# A helical minibinder against a Parasutterella transcriptional regulator

The surface covered by this binder, on a helix-turn-helix transcriptional regulator from Parasutterella, ran along a helix near the end of the target chain and across a neighbouring patch of aromatic and aliphatic side chains, with acidic residues along one edge. The 79-residue binder met it with its first and third helices. All structures and changes in binding described here were predicted, not measured.

Target sequence: MSELNNDTTNIGAGKAAPICGVEGYLTKGSLCAFLGGKEKPLGKSTINDWMKERGFPRPIRLSQTLKLWRVSEVVQWVEAQASANDDYLEEAK

Starting binder: SPRMRWIILIAQPLINPAINLLEAKGGRLSRQDRRDLRRLKRYARRVKRLAKQGTMRALRRINRYSRRGRRILRRIMAQ

Here is the predicted structure of the unmutated complex.
């Protein structure tokens, strides 16, 4: 099913993927702005810590110098953290 | 506590993606999208202010804004 392979325009349009682009993939810099906002992006070391300690999704490695994060996986991970927080706050009542 | 810090830290990363996805639409924002963008920016500002308080009450309020942002994010991702 060729329609299920990632729309290559998302990857092709991901040259220095737009900071607010939703073509499905983010560079590390775009990822930091995506999560932290353009005015105060997250630190790149925060992403590393999250991959190491919090199960943050690992990037797709296209080359030794090019790594991309899939937007859907990032959003899924953030939503999972929010669900765990809901559970914690409910139990703490 | 470590969990309280985590809840504060993750609240912006939950809201900001929705803001960024809506802003990427540019001139194709629907009326609902424009309304939601204003809400999300308000939520992000309130979360930032609440994060300084350090109380359980503030934490629950932060979580409510994160849930509202999550609902909007899910709508956006479903399109």
């Amino acid at each position: 099913m060729s329609e299920l392979n990632n729309d290559t325009t998302n990857i092709g349009a991901g040259k220095a993927a737009p900071i607010c682009g939703v073509e499905g993939y983010l560079t590390k810099g775009s990822l930091c702005a995506f999560l932290g906002g353009k005015e105060k992006p997250l630190g790149k070391s925060t992403i590393n810590d999250w991959m190491k300690e919090r199960g943050f999704p690992r990037p797709i490695r296209l080359s030794q110098t090019l790594k991309l994060w899939r937007v859907s996986e990032v959003v899924q991970w953030v939503e999972a953290q929010a669900s765990a927080n809901d559970d914690y706050l409910e139990e703490a009542k | 506590s470590p969990r309280m810090r985590w809840i504060i830290l993750i609240a912006q990363p939950l809201i900001n993606p929705a803001i960024n996805l809506l802003e990427a639409k540019g001139g194709r924002l629907s009326r609902q999208d424009r309304r939601d963008l204003r809400r999300l920016k308000r939520y992000a500002r309130r979360v930032k202010r609440l994060a300084k308080q350090g109380t359980m009450r503030a934490l629950r309020r932060i979580n409510r804004y994160s849930r509202r942002g999550r609902r909007i994010l899910r709508r956006i991702m479903a399109q």

Each step changed the parent, meaning the best binder design up to that point.

## The tryptophan patch and the edges of the site

Step 1 introduced W6F and N63L, and predicted engagement of the target waned. Binder F6 still lay against target W50, R54, W77 and Q81, though with a smaller ring. Binder L63 kept target L89 and reached N85, but gave up the hydrogen bond to target D86. Either change could have been responsible, and neither was kept.

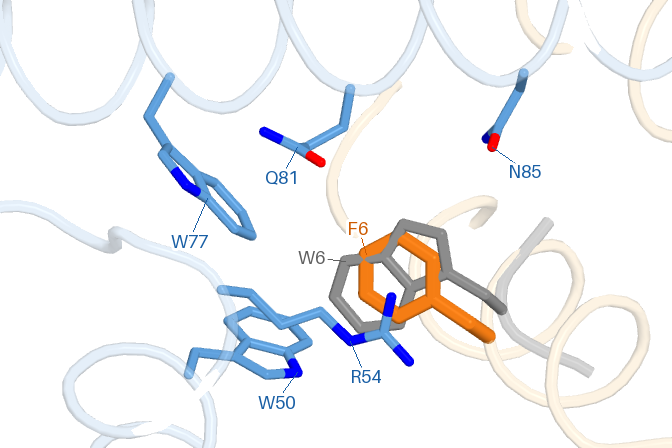
W6F beside target W50, R54, W77, Q81 and N85, with the old side chain gray, the new one orange and target residues blue. Each close-up shows one of several predicted models, with close polar atoms joined by dashes; the description keeps to bonds found in a majority of the models.

Step 2 paired N20S with I76V, which was predicted to benefit binding. Binder S20 stayed against target F34 but lacked the asparagine's hydrogen bonds to the backbone of target A33 and F34. Binder position 76 made no lasting contact in either form, while binder N16 gained target G37. These contacts did not readily explain the improvement. Both changes entered the parent.

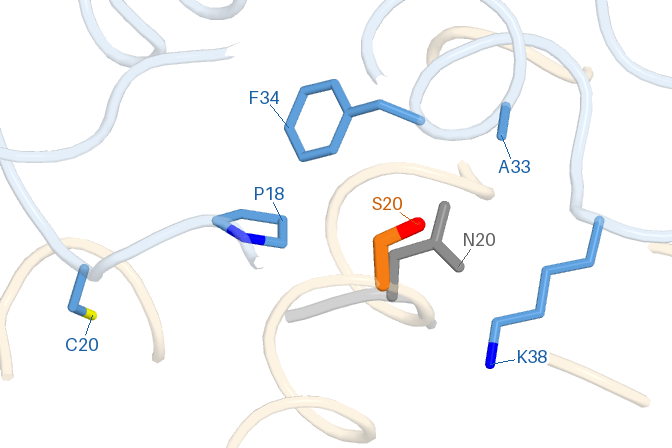
N20S with target A33, F34 and K38.

In step 3, the R67T variant performed like the parent in the predictions. Binder R67 had rested against target D86, which the shorter threonine hardly reached, and binder P13 picked up target V78. A long, positive side chain therefore seemed dispensable here, but the parent stayed as it was.

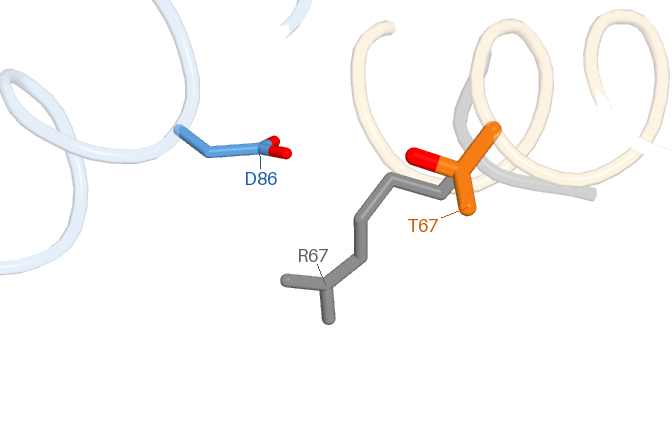
R67T with target D86.

## The middle of the first helix and its surroundings

As for I10L in step 4, the binder was modelled as binding about as well as before. Leucine kept target W77 and Q81 but lost W50, with small shifts elsewhere. The site appeared to tolerate a differently branched hydrophobic side chain of the same size. The parent retained I10.

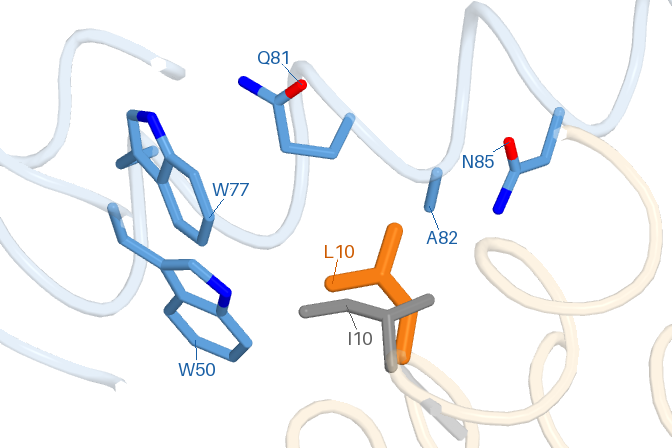
I10L among target W50, W77 and Q81.

With N16H in step 5, the binder was expected to bind just as tightly. Histidine covered target L35, G36 and G37 as asparagine had, without its hydrogen bonds to the L35 and G36 backbone. Such bonds may yield little net gain when water can replace them. The change was not carried forward.

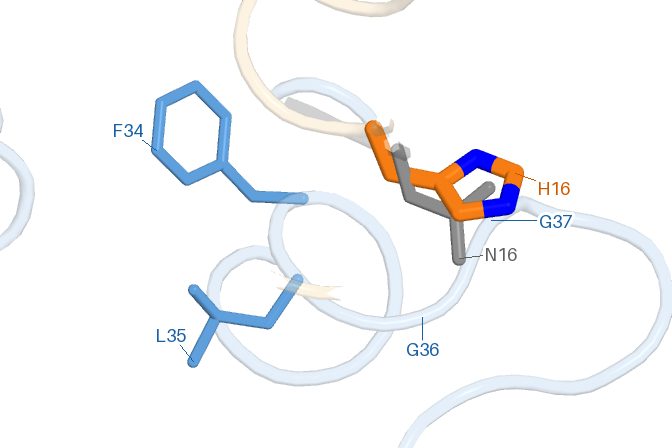
N16H beside target L35, G36 and G37.

Step 6 combined Q12I and R60E, and computed engagement persisted unchanged. Binder Q12 had grazed target L35, whereas I12 settled against target G36. Binder R60 had only brushed target L89, A92 and K93, and E60 held no contact. That marginal role may explain why a charge reversal was tolerated. Neither change was kept.

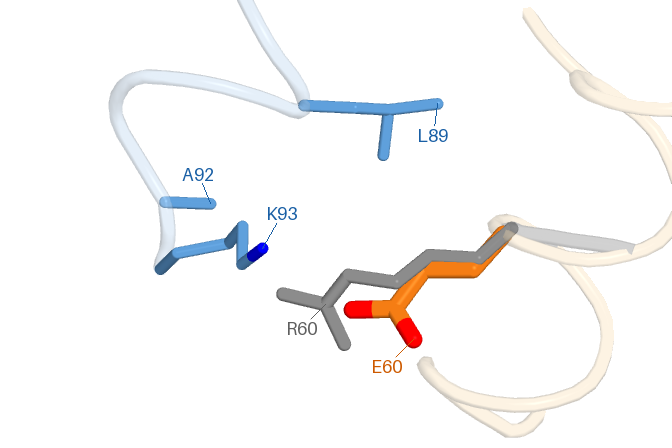
R60E with target L89, A92 and K93.

In step 7, P13I was beneficial for predicted binding. Proline had touched target L35, and isoleucine extended that contact to target W50 and V78. Nearby, binder I10 traded target W50 for A82, which binder L14 let go. The larger side chain probably filled the hydrophobic patch better, and replacing proline, which lacks a backbone NH, may also have steadied the helix. I13 joined the parent.

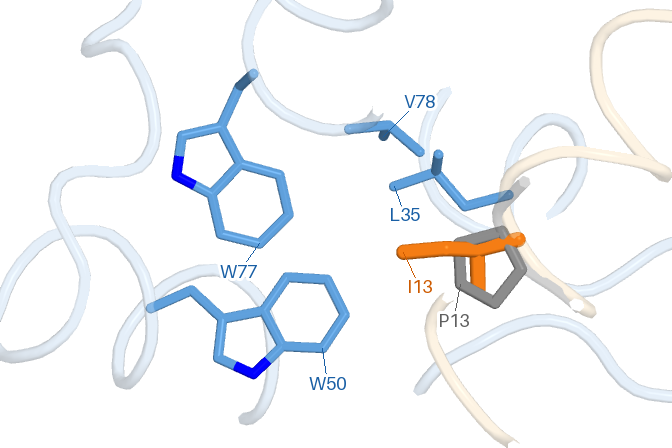
P13I among target L35, W50, W77 and V78.

## The rim of the interface

Step 8 assessed S20N, and the modelled binder performed like the parent. The restored asparagine kept target F34, hydrogen-bonded to its backbone and reached target I19, while binder N16 lost its packing against target L35. The even result cautioned against crediting serine alone for step 2, although I76V was never tried by itself. S20 stayed.

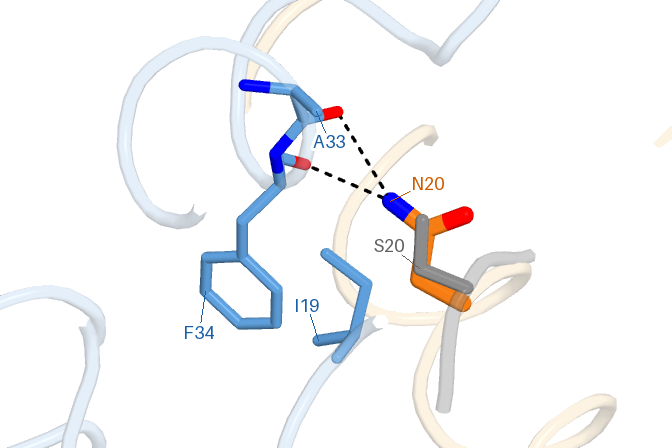
S20N with target I19, A33 and F34.

As for M56I in step 9, predicted binding ended up about where it had been. Methionine had skimmed target L89 and A92, and isoleucine skimmed only L89. The position seemed too peripheral for this exchange to matter, and the parent kept M56.

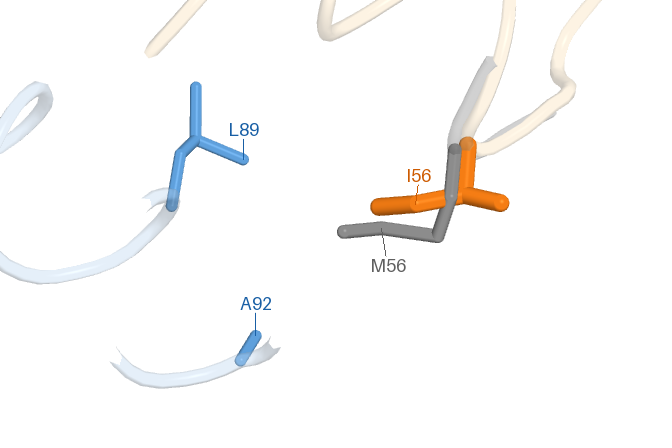
M56I near target L89 and A92.

With L21R and E23S in step 10, the binder was expected to hold on about as tightly. Binder L21 had leaned on target F34, and binder E23 had made glancing contact with target K38. Neither replacement engaged the target steadily, which suggested that these outer contacts contributed little. The parent was unchanged.

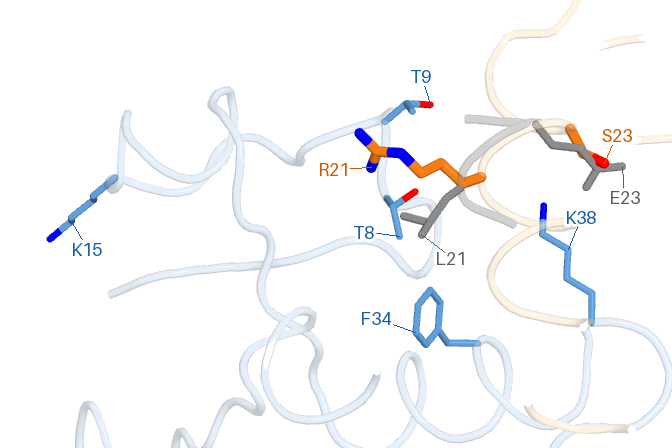
L21R and E23S with target residues including F34 and K38.

## Along the target's long helix

Step 11 brought W6E and R74K, and modelled engagement weakened. Binder E6 formed a salt bridge with target R54 but abandoned the tryptophan's packing against target W50, W77 and Q81. Binder K74 touched target E79 without the arginine's salt bridge. Lost aromatic packing was a plausible cause, though the two effects could not be separated. Both changes were dropped.

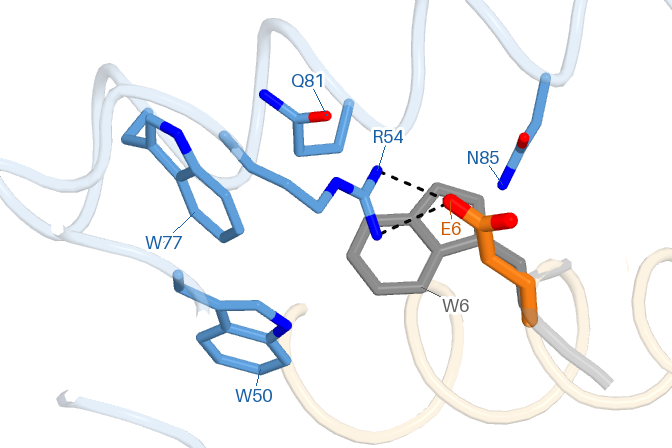
W6E beside target W50, R54, W77 and Q81.

In step 12, L14F was strongly detrimental to predicted binding. Leucine had sat against target V78. Phenylalanine kept that contact and extended to target E79, against which binder R70 no longer packed. The rigid ring was probably too bulky for the space between the helices, so reaching more of the target did not mean fitting it better. L14 remained.

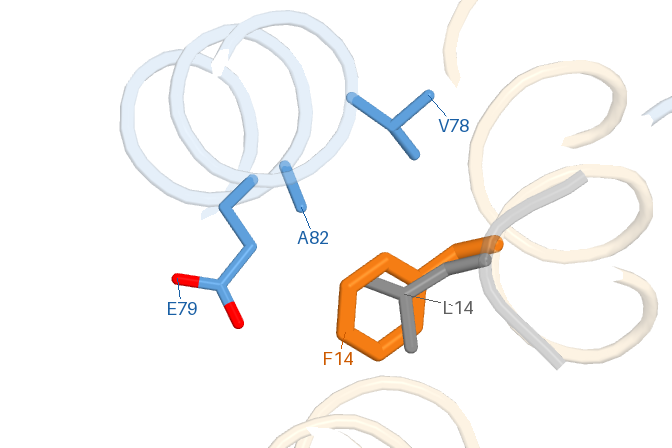
L14F with target V78, E79 and A82.

Step 13 assessed L73F, and the binder was computed to underperform the parent. Phenylalanine added target E79 to the leucine's contact with target V75, while binder M77 moved from target V71 and S72 to V22. Here too, an aromatic ring may have disturbed packing that suited leucine. The change was discarded.

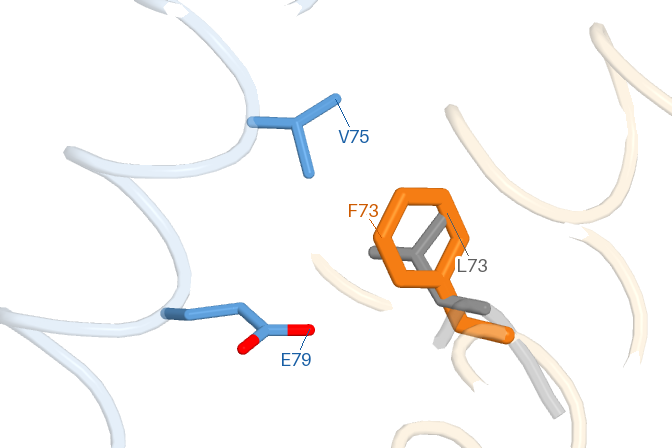
L73F with target V75 and E79.

As for W6Y in step 14, the binder ended up with worse predicted binding. Tyrosine kept target R54 and hydrogen-bonded to target Q81, but lost target W50 and W77. This step isolated binder position 6, and its result agreed with the paired changes containing phenylalanine or glutamate. The broad indole ring probably covered this patch better than any of those smaller side chains. W6 stayed.

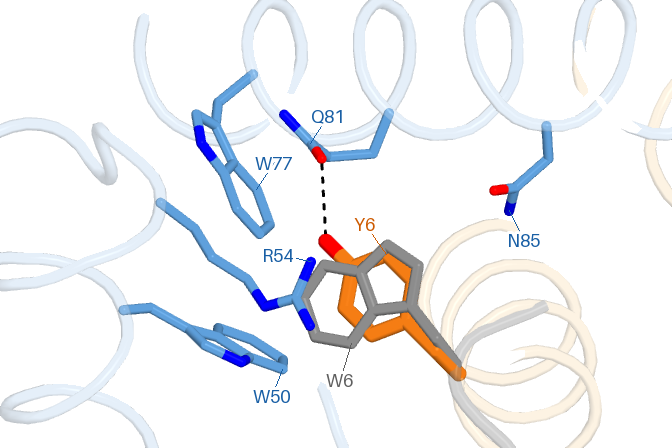
W6Y beside target W50, R54, W77 and Q81.

## The phenylalanine patch and the acidic edge

With P17V in step 15, the binder was expected to bind more tightly. Valine touched target F34 and L35, just as proline had. Elsewhere, binder S20 gained a hydrogen bond to the target F34 backbone and binder R67 a salt bridge with target E90, while some packing was lost. Since the position's own partners were the same, the benefit may have come from a more regular first helix. V17 entered the parent.

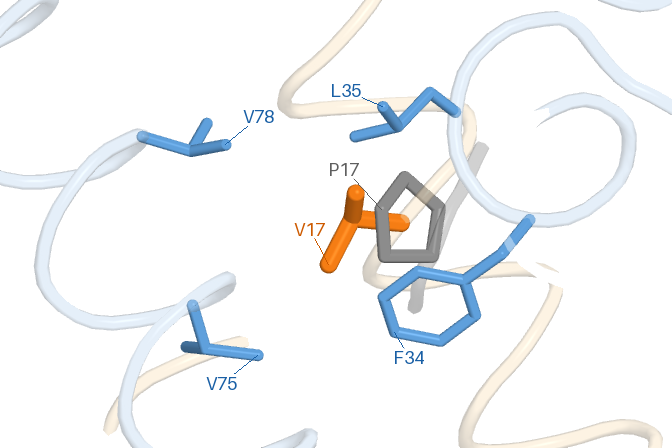
P17V among target F34, L35, V75 and V78.

Step 16 introduced R70Y, and predicted engagement held about level. Arginine had lain against target A82 and S83 and formed a salt bridge with target D86. Tyrosine instead rested on target E79, which binder L73 now also touched. The new packing may have offset the lost interactions, and the parent kept R70.

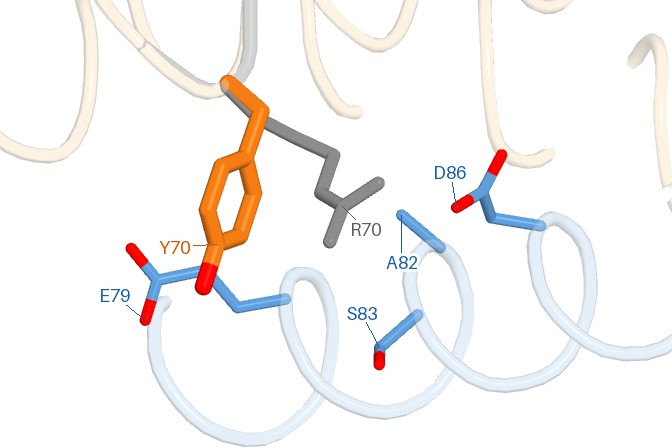
R70Y with target E79, A82, S83 and D86.

## The whole interface

The best design carried P13I, P17V, N20S and I76V. It was predicted to bind far better than the starting design, and its interface was modelled with confidence.

Final binder: SPRMRWIILIAQILINVAISLLEAKGGRLSRQDRRDLRRLKRYARRVKRLAKQGTMRALRRINRYSRRGRRILRRVMAQ

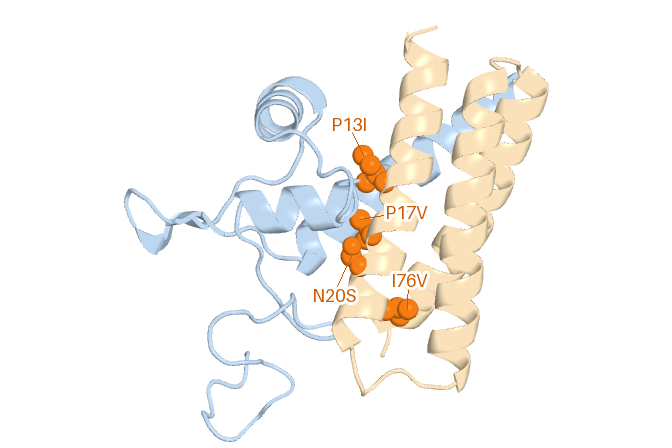
The final complex, with the target pale blue, the binder pale orange and the side chains that differ from the start as orange spheres.

The predictions favored a first helix with a continuous hydrophobic face: tryptophan at binder position 6 against target W50 and W77, isoleucine or leucine at 10, isoleucine at 13, leucine at 14 against target V78, and valine at 17 against target F34 and L35. On the third helix, they favored leucine at 73 against target V75. Binder N63, R67, R70 and R74 supplied polar partners for the target's acidic edge, although R67 and R70 were each replaceable, and N63 and R74 were changed only alongside W6.

The changes tried at binder positions 12, 16, 21, 23, 56 and 60 made little predicted difference. What the predictions argued for avoiding was a smaller side chain at 6, proline at 13 or 17, and phenylalanine in place of leucine at 73 or, above all, at 14.